Scientist: How does a small helical protein hold on to a site made largely of loops, where leucines and prolines lie near positively charged arginines? The target is the 3',5'-cyclic adenosine monophosphate phosphodiesterase CpdA from Arhodomonas aquaeolei.

Its sequence is: MESTNSEGARGLAFAHLSDPHLTSLRDLRRRELIGKRLLGYLSWRRGRRHVHCDGILAALQRALATHPDEEIAVTGDLTHLGTPDEYREARDWLAALGPGPRVTVVPGNHDLYVPVRWEDTLAEWAAHMCGDGDGDDRPGFPFERRRGPVSFIGVNTAYPSAPLLATGRIDGDQLDGIGRALARAGEAGRFRVVLMHHPPQPDAVSRRKSLLAAGRFRALVRRHGAELVLHGHAHRRLRGEIDGPRGPVPVLGAPSVSQRTHDPARNAAYHRCVVTPTPTGWQLAVTVHAYDTETGDFTTRADAGHTLEIPRQSA

The starting minibinder, 69 residues long, is: MSKKERLELAKLIKEAIKIGEAHFQEWKDLVRENPDDDKESPEEVIQETEPDFQGYFRDLREIVEILER

Folding the sequences together gives this model.
Amino acid sequence: MESTNSEGARGLAFAHLSDPHLTSLRDLRRRELIGKRLLGYLSWRRGRRHVHCDGILAALQRALATHPDEEIAVTGDLTHLGTPDEYREARDWLAALGPGPRVTVVPGNHDLYVPVRWEDTLAEWAAHMCGDGDGDDRPGFPFERRRGPVSFIGVNTAYPSAPLLATGRIDGDQLDGIGRALARAGEAGRFRVVLMHHPPQPDAVSRRKSLLAAGRFRALVRRHGAELVLHGHAHRRLRGEIDGPRGPVPVLGAPSVSQRTHDPARNAAYHRCVVTPTPTGWQLAVTVHAYDTETGDFTTRADAGHTLEIPRQSA
Amino acid sequence: MSKKERLELAKLIKEAIKIGEAHFQEWKDLVRENPDDDKESPEEVIQETEPDFQGYFRDLREIVEILER
């Protein structure tokens, strides 16, 4: 009997959103205002508490609920200062979006804003940051979640950076792990979606916000392939690409999903992605769902979506 | 603000400076370890950025001096 796991492999639909920056500094303790957090709190008081809006998060939840069984990928920055209370608030928000197996998160630079204890912070999100069969108290990065024909590969680019900077990094052990995950999923013929907070393509953000290992990450994708990269961080809807072994690999950046603004590129939006197998690879259909201040709902931006034919990128 | 409160704030700012300087040094090391073919050399990147950090830390030290008077 010929095994065609493409039998019944019908594709996958999922949402990509980022940078909700939940606004809970209500019980901030003075002892938590040490180092970089002090400076971040002052910045939050000056402006950031006015930018991200609970009403938009409620509208997001209604929009996502119209597809209650679809996967959700959150590319980081759920917190502002990375305080313990913020991780608990984000846990509750993630749970409201869906169960751990359906909602996947990777951390952003605000989620590792200062050195933190896992047990006091990121452990709250463990149900959303583990790979299939890993089932433990501490995530390993990268992790892999397989959903239909898609492999989600979760990458940590966050680290406590210097003041004035929002750079990312990926250390050598994680780069090796990413290479192994891309190769394994590619050998299995899967659509590989890399989830990361910082953008990997050149010139997506200023030098002070850049991923320090971006060139090394791009080299892994050139060698092993991937079909899609999703990110946040820039607070802009971005469409880019990096090189793969069989042509360009799309890279999509989501804006802050909770920020209302008149600039269409920065206004709250999420992607809905539909992956469908084809004889030579895949079709990726992307729709953009943006917050409409007049209706108070997320609506489809027909002028912003696109469809790509993606070759199977396995070398 | 009481003298006690000013000294407590000054202590917190001094700790923030110490941590920030260590993280800035770490950032310089990371830039040198991760050259990007499409960007300026690591030393050019550092040279363009370092004066901003020097000014930032200087301003914070001036605030500490005011608080400790």

Colleague: The binder meets the site with two helices and the loop between them. All structures and binding outcomes here are computed rather than measured. Each round makes one substitution in the baseline, the best design so far.

Scientist: What is the impact of W to S at position 27?

Colleague: Predicted binding strength decreases. In the binder's first helix, W27 rests against target L165. Serine probably leaves that leucine uncovered, though the variant has no reliable modelled placement to show it.

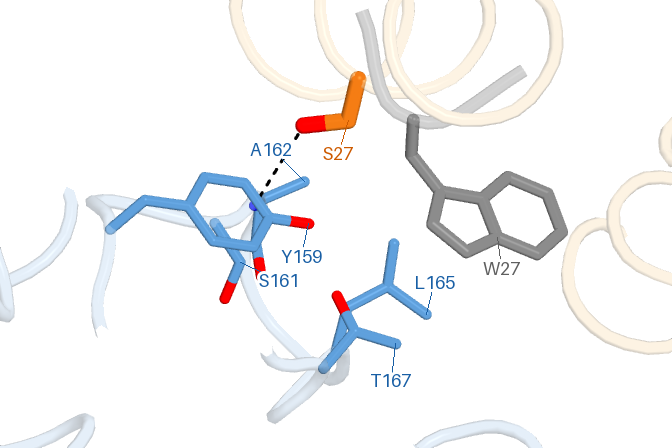
W to S at position 27, with the old side chain gray, the new one orange and target residues, including A162 and L165, blue. Only one of the repeated predictions is pictured each time, with dashes for its possible hydrogen bonds; the description keeps to bonds found in a majority of the models.

Scientist: Is D to E at position 52 bad news for binding?

Colleague: Yes, binding is predicted to weaken. In the binder's second helix, D52 forms a salt bridge with target R208. Glutamate keeps the charge but is longer, so reach may matter, although this variant's structure is too uncertain to tell.

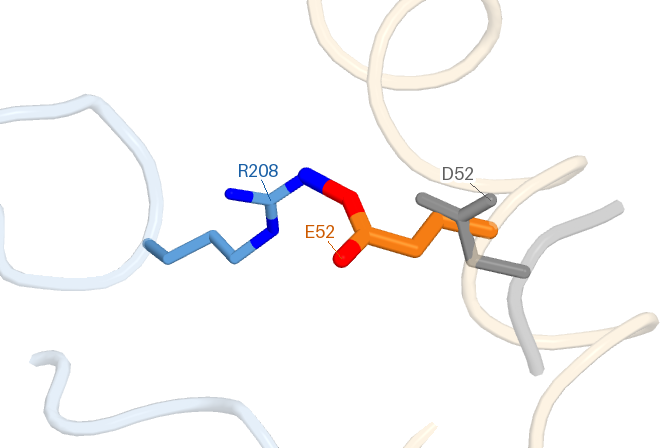
D to E at position 52, beside target R208.

Scientist: Does the variant with T to I at position 49 retain less affinity than the baseline?

Colleague: No, it is predicted to hold more, and becomes the baseline. On the second helix, threonine only grazes target R207 and R208, whereas isoleucine settles against both, plausibly because their nonpolar stems suit a hydrocarbon neighbour. Binder H23 also gains contact with target P115.

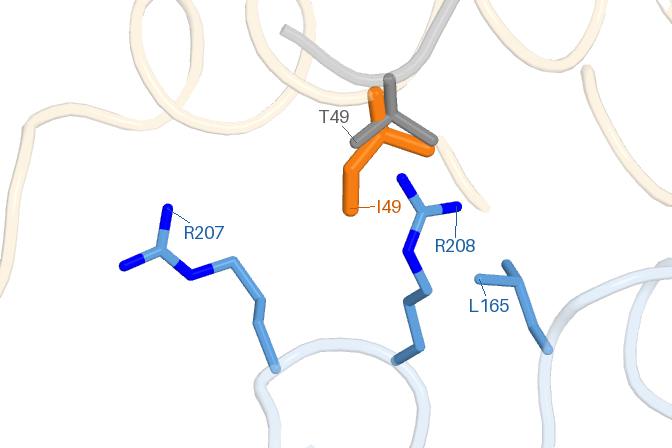
T to I at position 49, with target L165, R207 and R208.

Scientist: Does D to E at position 36 leave affinity intact?

Colleague: Predicted affinity actually increases, and the substitution is carried forward. Either acid in this binder loop position pairs with target R218, so the contacts alone do not explain the gain.

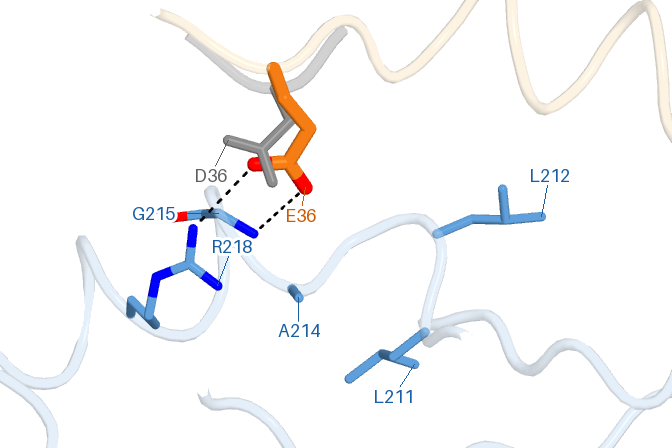
D to E at position 36, near target G215 and R218.

Scientist: Is binding lower or higher after V to F at position 31?

Colleague: Lower, in the prediction. On the first helix, phenylalanine presses on target L212, which valine only brushes, and binder F57 reaches target P163. However, binder L30 and I49 lose contact with target R169 and R207, respectively. The bulky ring may unsettle its neighbours.

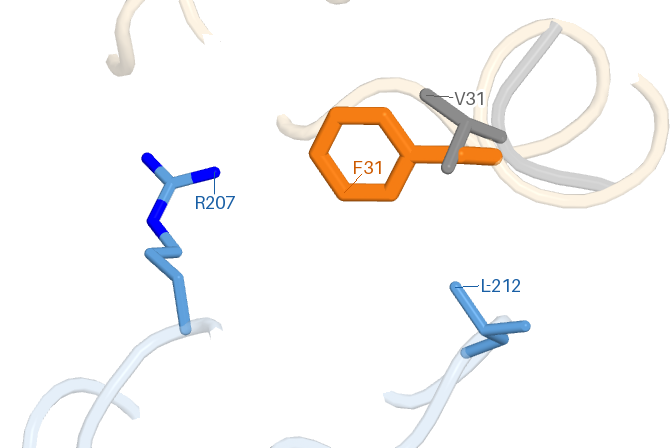
V to F at position 31, with target R207 and L212.

Scientist: What effect does K to R at position 39 have?

Colleague: Computed binding strength is essentially unaffected, so lysine stays. Both side chains offer a positive charge from the binder's loop and pair with target D203.

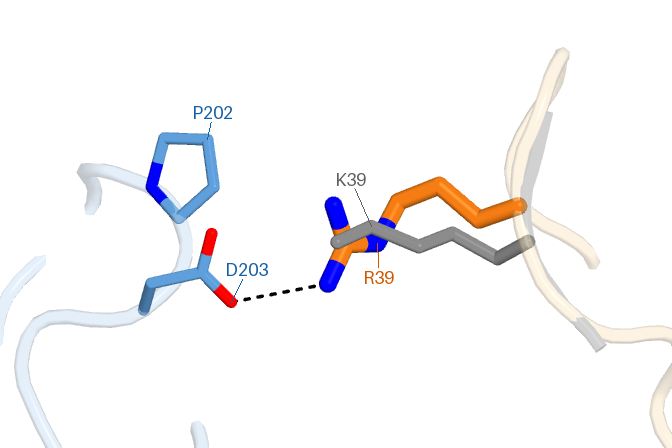
K to R at position 39, near target P202 and D203.

Scientist: Is D to N at position 52 bad news?

Colleague: Yes, according to the prediction. Neutral asparagine gives up the salt bridge and only skims target L164 and R208, while binder I49 also loses R208. Together with the glutamate result, this suggests the position needs both aspartate's charge and its short reach.

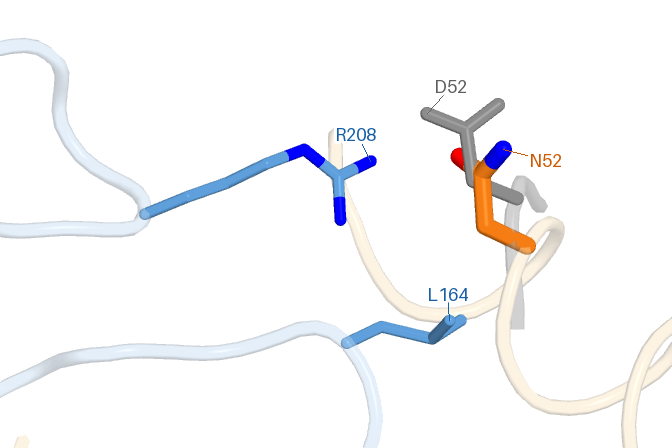
D to N at position 52, with target L164 and R208.

Scientist: With G to N at position 20, does the binder retain less affinity?

Colleague: Yes, it is expected to retain less. Asparagine on the first helix leans on target P163, which glycine hardly meets, but binder K39 loses its salt bridge to target D203. Fitting a side chain here may shift the binder.

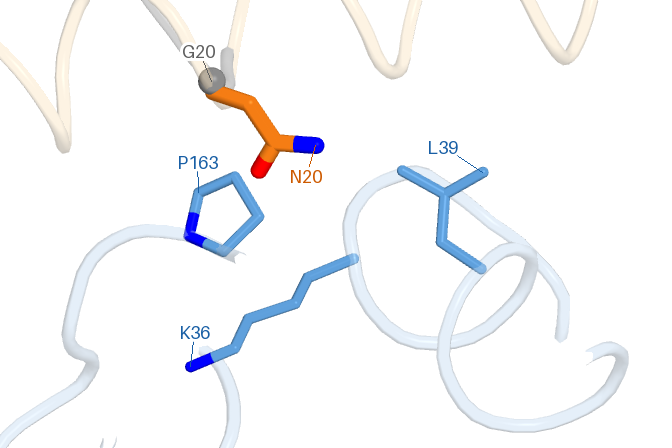
G to N at position 20, near target K36, L39 and P163.

Scientist: Is affinity intact after I to Y at position 49?

Colleague: No, modelled affinity drops. Tyrosine keeps contact with target R207 and R208 and adds L165, so the contacts offer no clear cause. Since isoleucine outranks both threonine and tyrosine, a medium-sized nonpolar side chain seems to fit best.

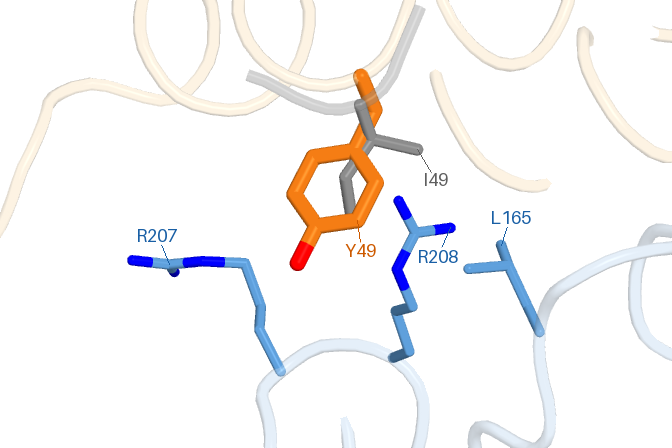
I to Y at position 49, with target L165, R207 and R208.

Scientist: Is binding lower or higher with L to P at position 30?

Colleague: Far lower, as computed. Binder L30 nestles against target Y159, R169 and L212, and the proline variant cannot be placed with confidence. Proline lacks leucine's reach and the backbone hydrogen that a helix uses, so it probably harms both the packing and the first helix.

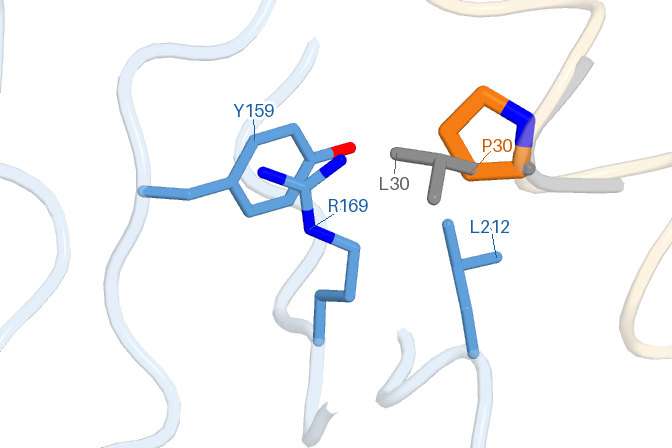
L to P at position 30, with target Y159, R169 and L212.

Scientist: How does V to D at position 45 affect binding strength?

Colleague: Predicted strength decreases. Valine on the second helix lies against target R207, and aspartate adds a salt bridge to that contact. Binder N34 also gains a hydrogen bond to target R216. But binder E40 loses its own bridge to R207, and binder K39 leaves target D203 and sits near the like-charged R207. The new acid appears to compete with existing charge pairs.

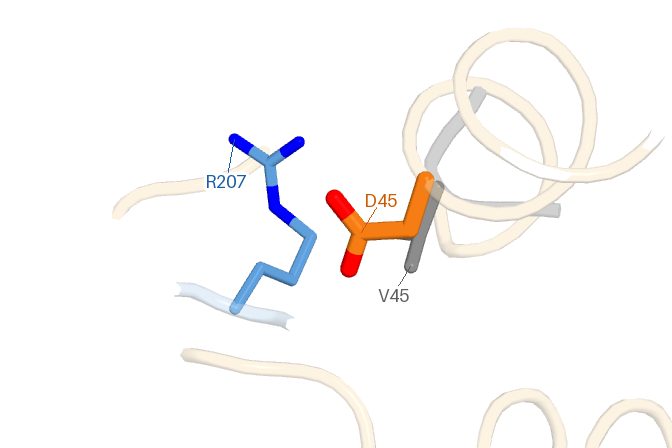
V to D at position 45, beside target R207.

Scientist: Is E to N at position 48 bad news for the binder?

Colleague: It is predicted to be neither good nor bad, and the baseline stands. This second-helix position loses its salt bridge to target R207, and binder I49 slips off that arginine too. The bridge seems dispensable, perhaps because binder E40 also pairs with R207.

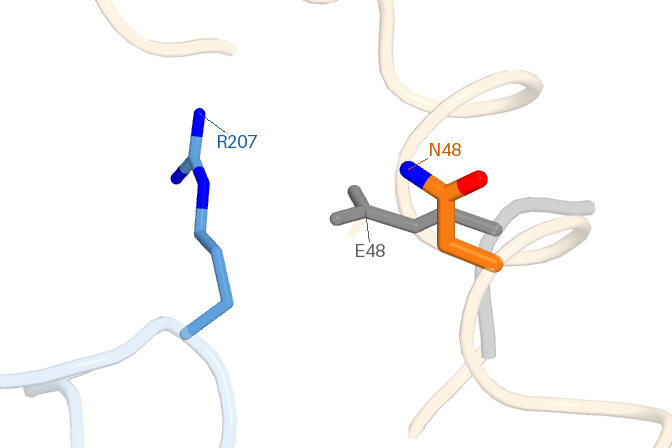
E to N at position 48, with target R207.

Scientist: Does the variant with D to Y at position 38 retain less affinity than the baseline?

Colleague: No, it is predicted to hold far more, and becomes the baseline. Aspartate in this loop position has no lasting target contact, whereas tyrosine lies against target R207 and S210 and hydrogen bonds to S210. Binder D37 gains contact with target L212 and a hydrogen bond to the backbone of A213. Binder E36 trades its salt bridge with target R218 for a backbone hydrogen bond. The ring may seat the whole loop better, outweighing the lost contacts of binder A16 and K39 with target G35 and D203.

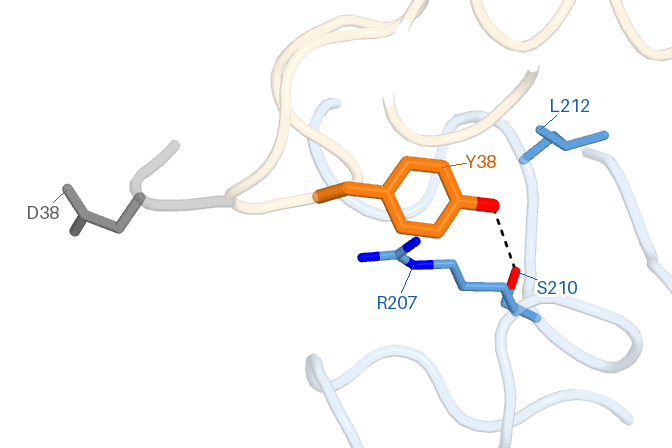
D to Y at position 38, with the old binder laid onto the new pose beside target R207, S210 and L212.

Scientist: Does E to D at position 36 leave affinity intact?

Colleague: Yes, computed affinity is about the same, and glutamate stays. Both residues now make a backbone hydrogen bond with target R218. Glutamate's earlier advantage may belong to the previous loop arrangement, in which the side chain forms a salt bridge.

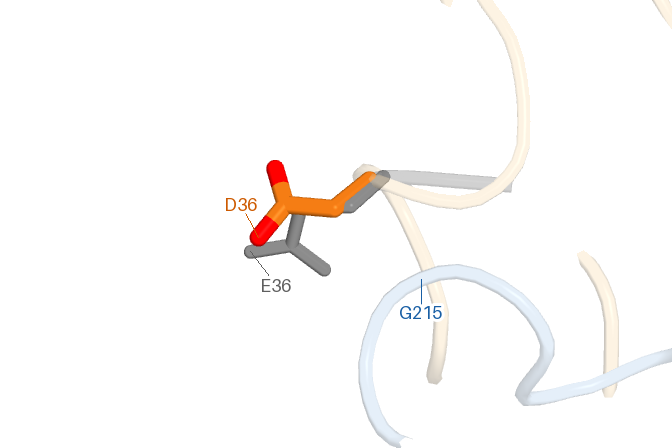
E to D at position 36, near target G215.

Scientist: Is binding lower or higher after D to G at position 37?

Colleague: It is predicted to be far lower. In the baseline, binder D37 touches target L212 and A213 and hydrogen bonds to the backbone of A213, A214 and G215. A target helix begins there, and its exposed amides should suit a carboxylate. Glycine merely brushes target L211 and L212, and binder E36 and Y38 lose their hydrogen bonds too, suggesting that D37 anchors the loop. Gains elsewhere, including a salt bridge from binder E8 to target R30, do not compensate.

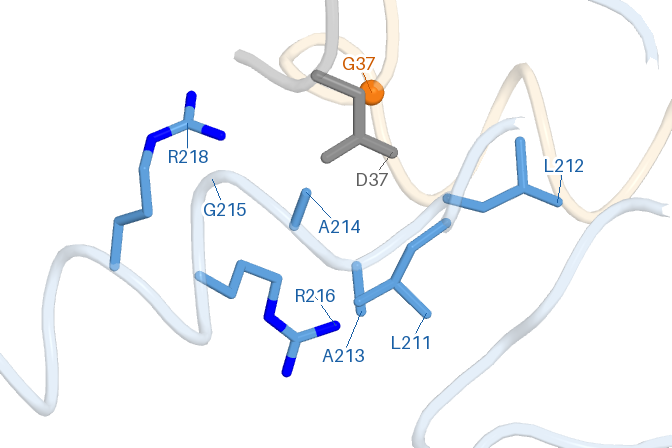
D to G at position 37, with target L212, A213, A214 and G215.

Scientist: What is the impact of E to D at position 40?

Colleague: Modelled binding strength is essentially unchanged, so glutamate stays. Either acid reaches from the binder's loop to touch target R207 and form a salt bridge, so length seems less critical here than at position 52.

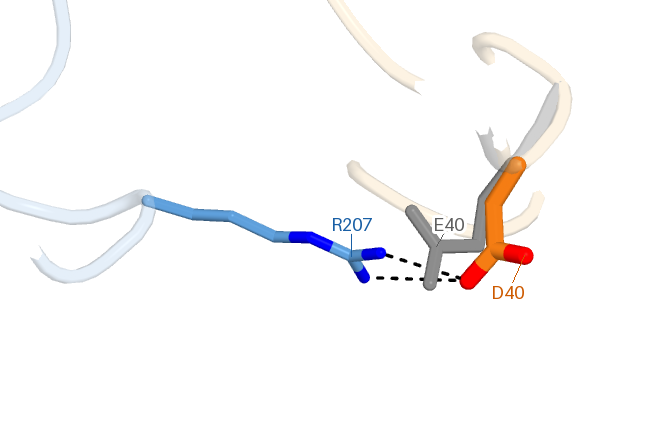
E to D at position 40, beside target R207.

Scientist: Which design comes out best overall?

Colleague: The one combining T to I at position 49, D to E at position 36 and D to Y at position 38. It is predicted to bind far better than the start, with a confidently modelled interface.

Its sequence is: MSKKERLELAKLIKEAIKIGEAHFQEWKDLVRENPEDYKESPEEVIQEIEPDFQGYFRDLREIVEILER

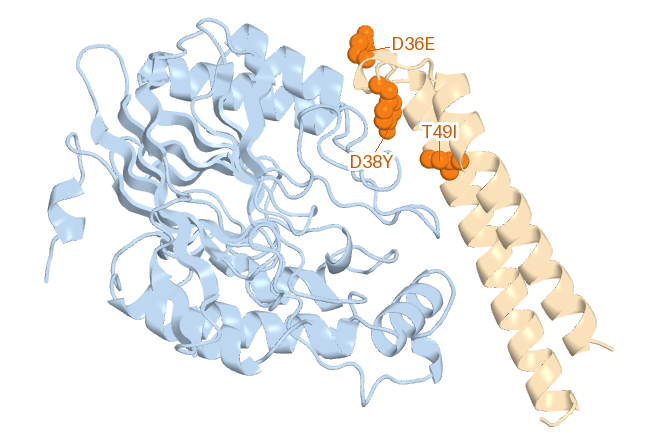
The whole final complex, with the target pale blue, the binder pale orange and side chains that differ from the start as orange spheres.

Scientist: What does this target want from a binder?

Colleague: In the binder's loop, the predictions favor aspartate at 37 to meet the target backbone from A213 to G215, and tyrosine at 38 against target R207 and S210. On the helices, they favor tryptophan at 27 and leucine at 30 for hydrophobic packing, and a medium-sized nonpolar residue at 49 and a short acid at 52 for target R208. Binder F53 and Y56 cover the patch around target P163 and L164, though no round tests them.

There is latitude at binder positions 36 and 40, where either acid serves in the final loop. Arginine at 39 and asparagine at 48 are tolerated in the earlier baseline. The predictions disfavor proline at 30 and glycine at 37 most strongly, and also aromatic rings at 31 or 49, asparagine at 20 and an extra acid at 45. A new contact is worth weighing against the ones it displaces.